The nanobody covers a mostly helical face of its target, a DUF86 domain-containing protein from Neisseriaceae. This surface combines a nonpolar groove, an exposed helix running alongside it and a cluster of charged side chains toward that helix's far end.

Target sequence: MKIDRRQDYLSHIRKAAQNAIDFNQGLLLSDFLADERTQQATVMSLLIVGEAAAKLVNDYPEFTEANAHIPWHSMRGMRNRIAHGYFDIDWTVVWQTVQTALPDLLDKLVDVRGLK

Starting nanobody (VHH): QVQLVESGGGLVQPGGSLRLSCAASGSISSDYLRGWYRQAPGKQRELVAHIATRGGTIYADSVKGRFTISRDNAKNTVYLQMNSLKPEDTAVYYCNELDLSAAWSLSPDYSDYNSWGQGTQVTVSS

Predicted structure:
């Protein structure tokens, strides 16, 4: 018997994306670039987002295909870059991703189909 | 490549309003964020507002409730309505388009997926 993990993985994505946004609320880029603790917390949140996306792609391909407005494969690619290229990460780019892609992802996640 | 042209900047008194326009042409991304950043003298460029292909909007905390971003898809034009302007809103405002397919890259090549206009000056002064 296979347990349906789709809502669990989506919950992890929403929570981690919101956490990364919240960790950086009120900071300037210069504050973020000087704050290693916030950098590491942010990157860990991005890793969770990407890992949950990878699980959805691998375990529920029909679900991810039905929700192609969400960039599942790019999110998985991000996870791979963090896991395999951490020392090459550009922290200005991480900041920009948090300010741009994460709020857009949360908006796209409002319109998810096929959960019941 | 997308080409972005801003207009609508100028001088306005505190409490006044301006409307910026950004017309896009050329190779427009199928999944984008488009909007404005601003840069005051001696400061870093900061996000003001952007709108996604699907209509979702994002605002900087400092402008929420005062600025409204919108778009006209037929004209490939994005608008920023700026109300209740304050002296601290004085800056060069740059139109920007980000290709969201690349926003997840986390690599130095990320800047290659941002397109910028030439900027328009907004000055809020009595």
């Amino acid at each position: 018997m296979k347990i349906d993990r789709r809502q669990d993985y989506l919950s992890h994505i929403r929570k981690a994306a919101q956490n990364a946004i919240d960790f950086n609320q009120g900071l300037l880029l210069s504050d973020f670039l000087a704050d290693e603790r916030t950098q590491q917390a942010t990157v860990m949140s991005l890793l969770i987002v990407g890992e949950a996306a990878a699980k959805l792609v691998n375990d529920y391909p029909e679900f991810t295909e039905a929700n192609a407005h969400i960039p599942w494969h790019s999110m998985r690619g991000m996870r791979n870059r963090i896991a395999h290229g951490y020392f090459d990460i550009d922290w200005t780019v991480v900041w920009q991703t948090v300010q741009t892609a994460l709020p857009d992802l949360l908006d796209k996640l409002v319109d998810v189909r096929g959960l019941k | 490549q997308v080409q972005l042209v801003e207009s609508g900047g100028g001088l306005v008194q505190p409490g006044g309003s301006l409307r910026l326009s950004c017309a896009a042409s050329g190779s427009i991304s199928s999944d984008y964020l488009r909007g404005w950043y601003r840069q005051a003298p001696g400061k870093q460029r900061e996000l003001v507002a952007h709108i996604a292909t699907r209509g979702g909007t994002i605002y900087a905390d400092s402008v929420k409730g005062r600025f409204t971003i919108s778009r006209d898809n037929a004209k490939n034009t994005v608008y920023l309505q700026m109300n209740s302007l304050k002296p601290e809103d004085t800056a060069v405002y740059y139109c920007n388009e980000l290709d969201l397919s690349a926003a997840w890259s986390l690599s130095p090549d990320y800047s290659d997926y941002n397109s910028w206009g030439q900027g328009t000056q907004v000055t809020v002064s009595s």

Nothing here is measured in a lab: the structures are computed, and each effect is judged from how a prediction model rates the interface. Each mutant is built on the best design so far, called the parent, and compared with it. Numbering runs sequentially along each chain rather than following an antibody scheme, and every change is in the binder.

## Mutant 1: W104F

Given W104F, the mutant is expected to fall short of the parent in binding the target. The binder's W104, in CDR3, lies in the groove against target P71, S74, M75, M78, A101, L102 and L105, and makes a backbone hydrogen bond with target R81. Phenylalanine keeps most of that packing but loses L102 and the hydrogen bond. Elsewhere, binder P108 picks up target R81, while binder L98 comes away from target T100. The smaller ring probably fills the pocket less completely in this pose. The parent keeps its tryptophan.

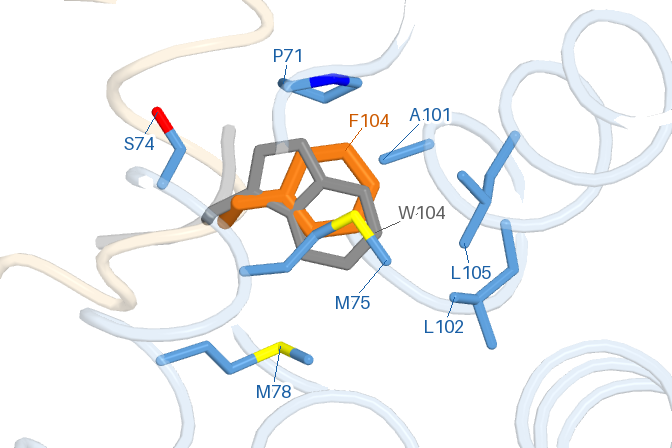
W104F among target P71, S74, M75, M78, A101, L102 and L105, with the old side chain gray, the new one orange and target residues blue. These views use one predicted model apiece and draw its polar contacts as dashes; only those that persist from model to model count as bonds in the text.

## Mutant 2: S105Q

With S105Q in place, predicted binding is about the same as for the parent. Binder S105, the next residue in CDR3, makes a backbone hydrogen bond with target R81. Glutamine preserves it and adds some packing against the same arginine, to no apparent benefit. A bond made through the main chain can survive a side-chain swap, which may be why so little moves. Serine stays.

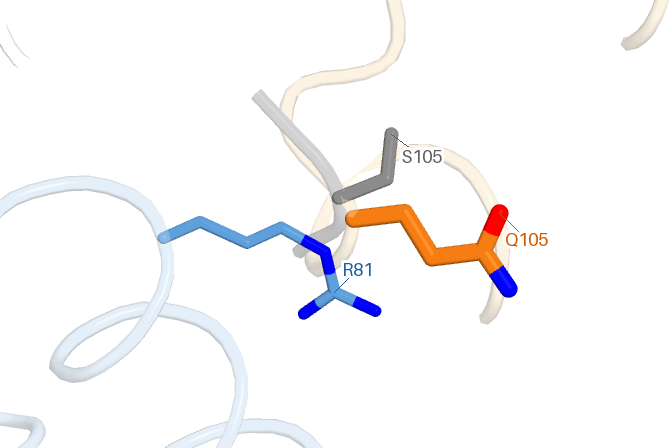
S105Q next to target R81.

## Mutant 3: I58P

The I58P mutant's affinity is estimated to be lower than the parent's. Binder I58, in CDR2, rests on target P103, whereas proline finds no lasting contact with the target. A new backbone hydrogen bond from binder G56 to target D107 appears but does not make up the difference. Proline has less reach than isoleucine and also restricts the backbone, so either lost packing or a distorted CDR2 could be responsible. The change is dropped.

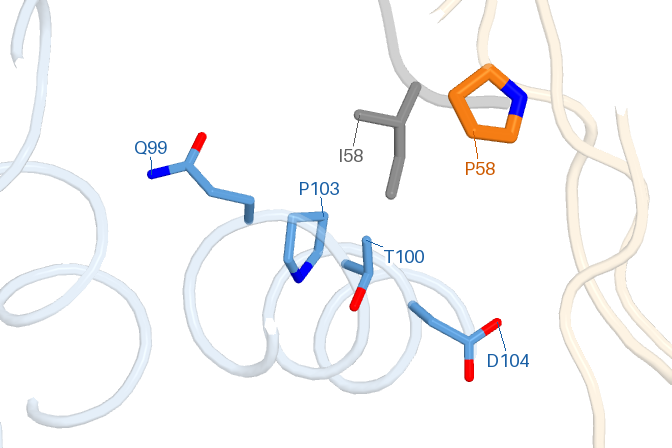
I58P with target Q99, T100, P103 and D104.

## Mutant 4: L98P

Given L98P, the mutant is expected to bind far more weakly than the parent. Binder L98 sits at the base of CDR3 and touches target T100. The model cannot place the proline mutant reliably, so there are no new contacts to compare. Losing that modest contact seems too little to explain so large a drop. More likely, proline, which has no amide hydrogen to donate, disturbs the strand that launches the loop. L98 is retained.

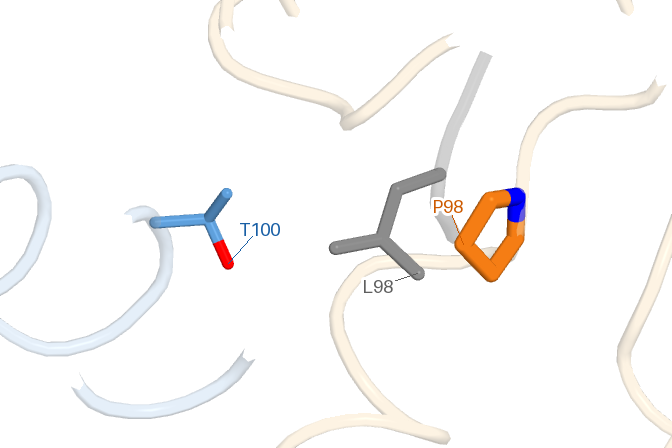
L98P near target T100.

## Mutant 5: A103L and P108L

With A103L and P108L in place, predicted binding is much stronger than for the parent. Both positions are in CDR3. Binder A103 offers only a backbone hydrogen bond to target T97; leucine keeps that bond and packs against target Q96, T97 and A101. Binder P108 merely grazes target D90, whereas L108 rests on target V93.

The whole nanobody also shifts. Its R54 gains salt bridges with target D104 and D107, and its I58 reaches target Q96. In exchange, binder L33 leaves target D104, binder R54 leaves target H69 and binder L98 leaves target T100. The leucines plausibly help by covering more of the exposed helix, but neither is tested alone, so the credit cannot be divided between them or separated from the shift. This double mutant becomes the parent.

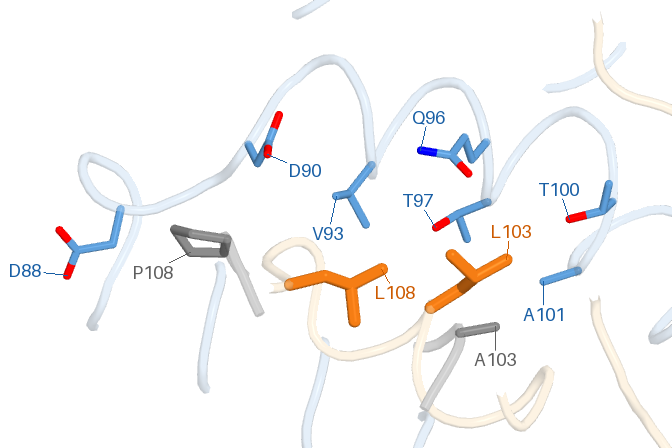
A103L and P108L with target D90, V93, Q96, T97, T100 and A101.

## Mutant 6: S105G

The S105G mutant's affinity is estimated to be close to that of the new parent. Glycine removes the side chain altogether, yet the backbone hydrogen bond with target R81 remains. Together with the glutamine result, this suggests that binder position 105 contributes mainly through its main chain. With nothing gained, the parent is unchanged.

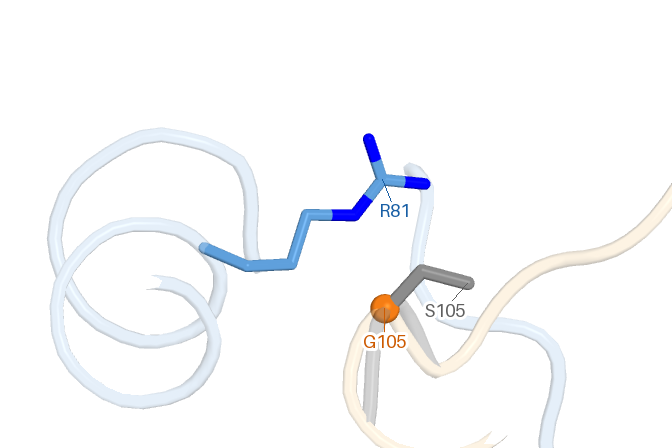
S105G beside target R81.

## Mutant 7: D31N and S105I

Given D31N and S105I, the mutant is expected to bind less well than the parent. Binder D31, in CDR1, forms a salt bridge with target K108 while sitting close to the like-charged target D104. Asparagine removes the repulsion and hydrogen bonds to D104, but gives up the salt bridge. Binder I105 keeps the backbone bond with target R81 and also packs on that residue, and neighboring binder W104 loses touch with target T97.

Since position 105 accepts glutamine and glycine, the lost salt bridge is a reasonable suspect. However, isoleucine branches close to the backbone and could strain the loop in a way those residues do not. The cause stays open, and neither change is carried forward.

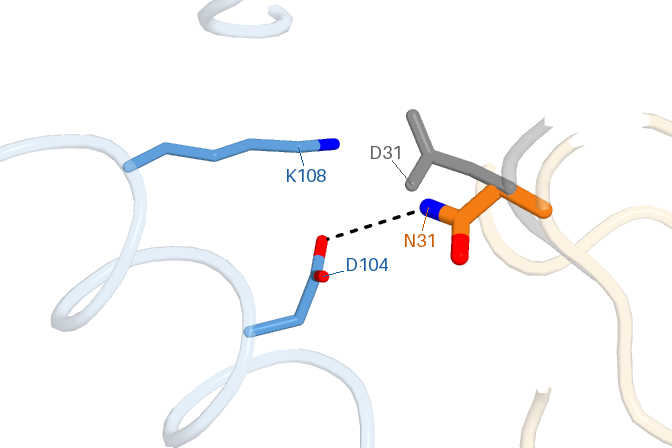
D31N with target D104 and K108.

## Mutant 8: I58L

With I58L in place, predicted binding is stronger than for the parent. In the shifted pose, binder I58 lies against target W95, Q96 and T100. Leucine instead packs on Q96 and Q99. Around it, the binder's framework residue L47 now meets target Q96, and binder H50 both packs on and hydrogen bonds to that glutamine, although binder L33 loosens from target T100.

The two side chains are the same size, so this looks like a matter of shape. Moving the branch one carbon outward may let the surrounding residues close around target Q96. The mutant becomes the parent, now carrying I58L, A103L and P108L.

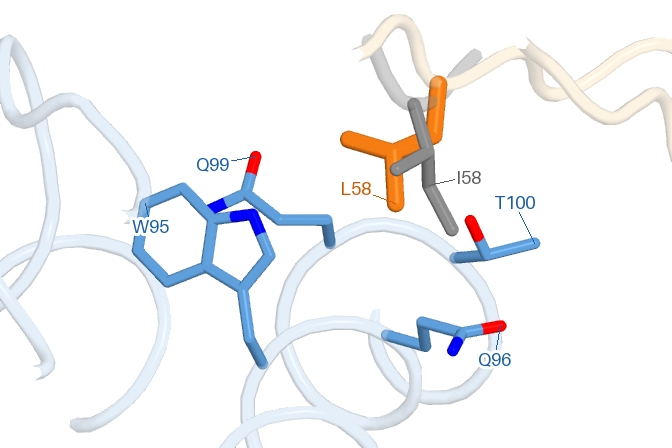
I58L against target W95, Q96, Q99 and T100.

## Mutant 9: L33H

The L33H mutant's affinity is estimated to be below the parent's. Binder L33, in CDR1, only brushes target T100. Histidine packs on it and hydrogen bonds to both T100 and Q96 of the target, which looks attractive in isolation. But binder H50 loses its own hydrogen bonds to those same residues, along with its packing on Q96. The new histidine seems to compete with the existing one for partners. Added packing of binder R54 on target D104 and D107, and of binder L100 on target A101, does not compensate. L33 stays.

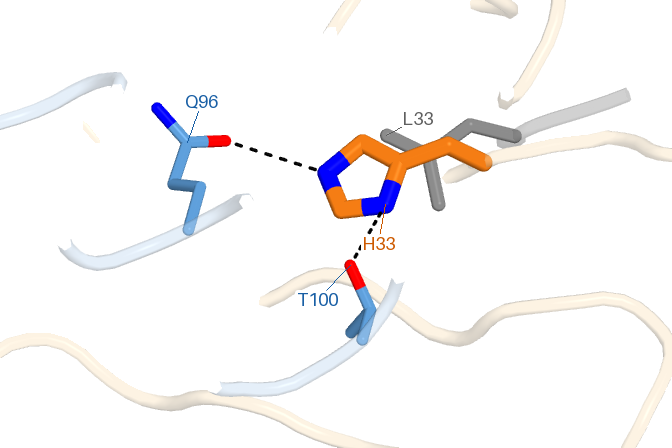
L33H with target Q96 and T100.

## Mutant 10: W104F on the current parent

Given W104F this time, the mutant is expected to roughly equal the parent in binding. Phenylalanine holds on to target P71, S74, M75, M78, T97 and A101 but no longer reaches L102 or L105, while binder S101 gains packing on target P71.

The same change is unfavorable in the starting design, and the lost pocket contacts do not explain the difference. One possibility is that the added leucines make the interface less dependent on this ring. Another is that W104 has no hydrogen bond with target R81 to lose in this parent. Tryptophan is kept.

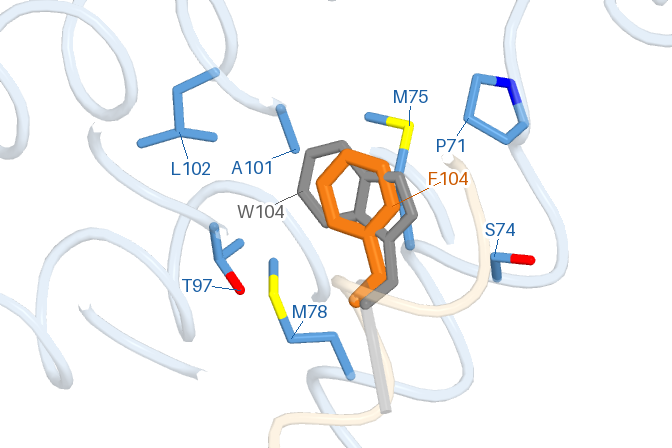
W104F with target P71, S74, M75, M78, T97, A101 and L102.

## Mutant 11: S101A

With S101A in place, predicted binding is about level with the parent's. Binder S101, in CDR3, sits at the rim of the pocket, just skimming target P71 and S74, and alanine does the same. The serine hydroxyl has no evident partner on the target, so removing it probably costs little. The change is not kept.

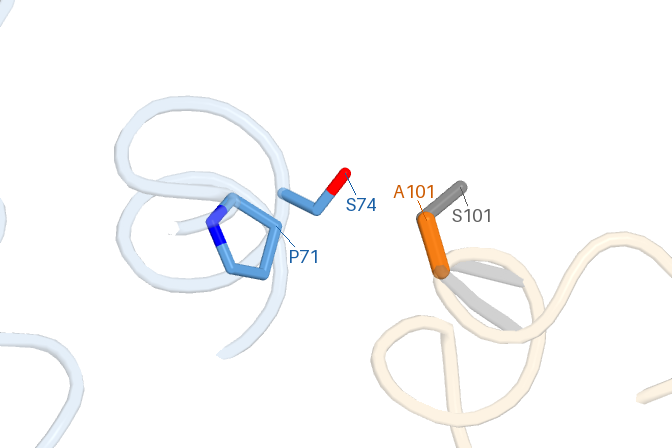
S101A near target P71 and S74.

## Mutant 12: S101A and W104F

The affinity of the mutant combining S101A and W104F is estimated to be near the parent's. Binder A101 now packs on target P71, and binder F104 again sits in the pocket without reaching target L102 or L105. The P71 contact also appears with W104F alone, so it probably follows from the smaller ring rather than from alanine. These individually neutral changes stay neutral together, and the parent stands.

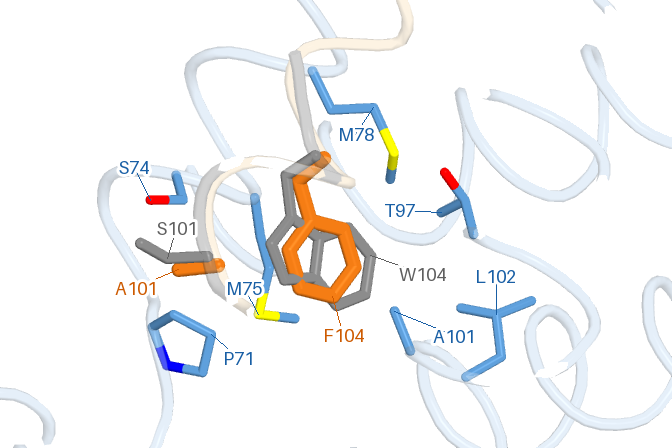
S101A and W104F with target P71, S74, M75, M78, T97, A101 and L102.

## Mutant 13: L103R

Given L103R, the mutant is expected to fall far short of the parent in binding. Binder L103 covers target Q96, T97 and A101 and makes a backbone hydrogen bond to T97. With arginine, no trustworthy docking emerges, so the explanation has to come from the parent's structure. A long, charged side chain would probably be crowded against this uncharged patch of helix, with no acid among those neighbors to pair with. Leucine stays.

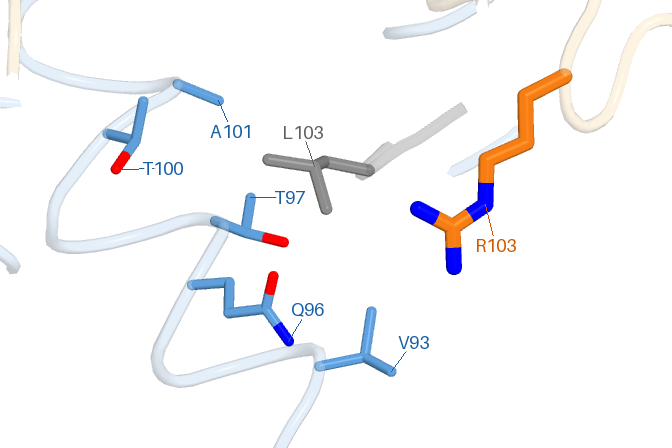
L103R, overlaid on the parent's pose, with target V93, Q96, T97, T100 and A101.

## Mutant 14: L100I

With L100I in place, predicted binding is essentially that of the parent. Binder L100, in CDR3, leans on target D104, and isoleucine makes the same contact. Unlike at position 58, the branching makes no clear difference, perhaps because resting against a surface aspartate demands little precision of shape. The parent keeps L100.

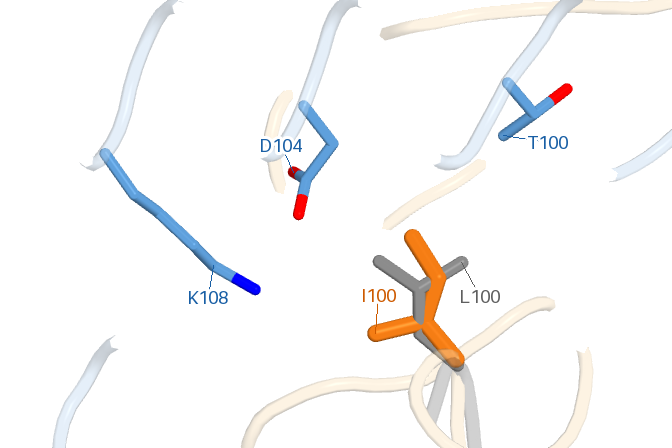
L100I with target T100, D104 and K108.

## Mutant 15: L106R

The L106R mutant's affinity is estimated to be far lower than the parent's. Binder L106, in CDR3, is enclosed by target L46, M78, I82, I89, V94 and T97, and its main chain hydrogen bonds with that of target D90. The arginine mutant yields no dependable model of the complex. The likely reason is that this pocket is almost entirely hydrocarbon and sulfur, so a charged group would have to shed its water with little in return. The change is discarded.

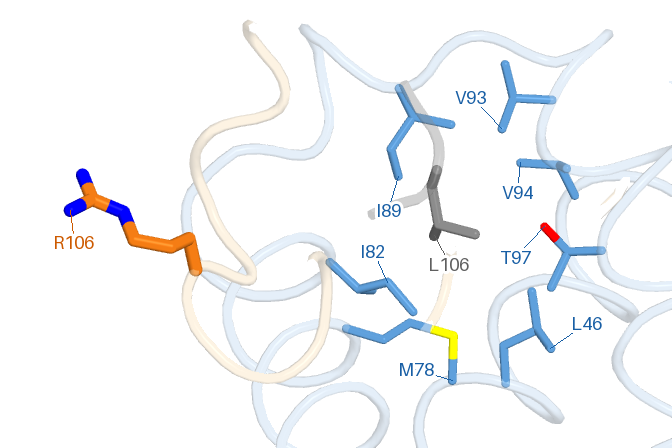
L106R, overlaid on the parent's pose, among target L46, M78, I82, I89, V93, V94 and T97.

## The resulting design and what the target wants

The best design overall is mutant 8, which carries I58L, A103L and P108L. It is predicted to bind much more strongly than the starting nanobody, and its interface is modelled with confidence.

Final sequence: QVQLVESGGGLVQPGGSLRLSCAASGSISSDYLRGWYRQAPGKQRELVAHIATRGGTLYADSVKGRFTISRDNAKNTVYLQMNSLKPEDTAVYYCNELDLSALWSLSLDYSDYNSWGQGTQVTVSS

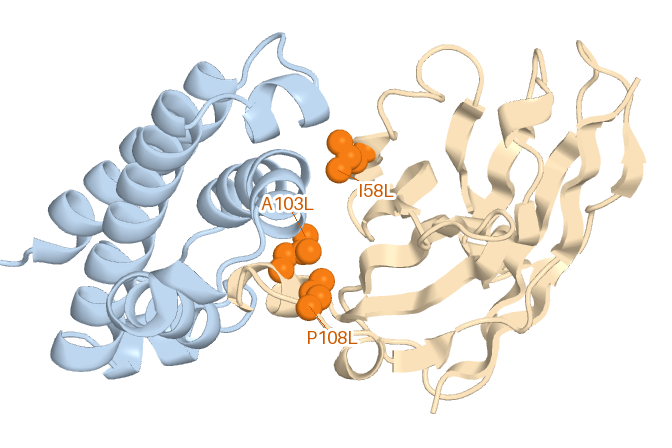
The whole final complex, with the target pale blue, the binder pale orange and the side chains that differ from the start as orange spheres.

The predictions favor a nonpolar CDR3 laid along the groove. Binder position 106 suits a leucine in the pocket formed by target L46, M78, I82, I89 and V94. Position 104 suits an aromatic ring by target M75 and M78, with tryptophan the safer choice because phenylalanine matches it only in the improved design. Leucines at 103 and 108, favored as a pair, cover the target helix from V93 to A101. Binder positions 100, 101 and 105 tolerate the single changes tried but gain nothing from them.

Outside CDR3, the models favor leucine at binder 58, with binder H50 free to hydrogen bond to target Q96 and T100. At the charged end, binder R54 pairs with target D104 and D107, and binder D31 with target K108. Framework D61 and K64 of the binder also meet target L28 to S30, though neither they nor R54 are tested by a change.

The predictions argue against arginine at binder 103 or 106, proline at 58 or 98, and a histidine at 33 that takes over the partners of H50. They also disfavor combining D31N with S105I.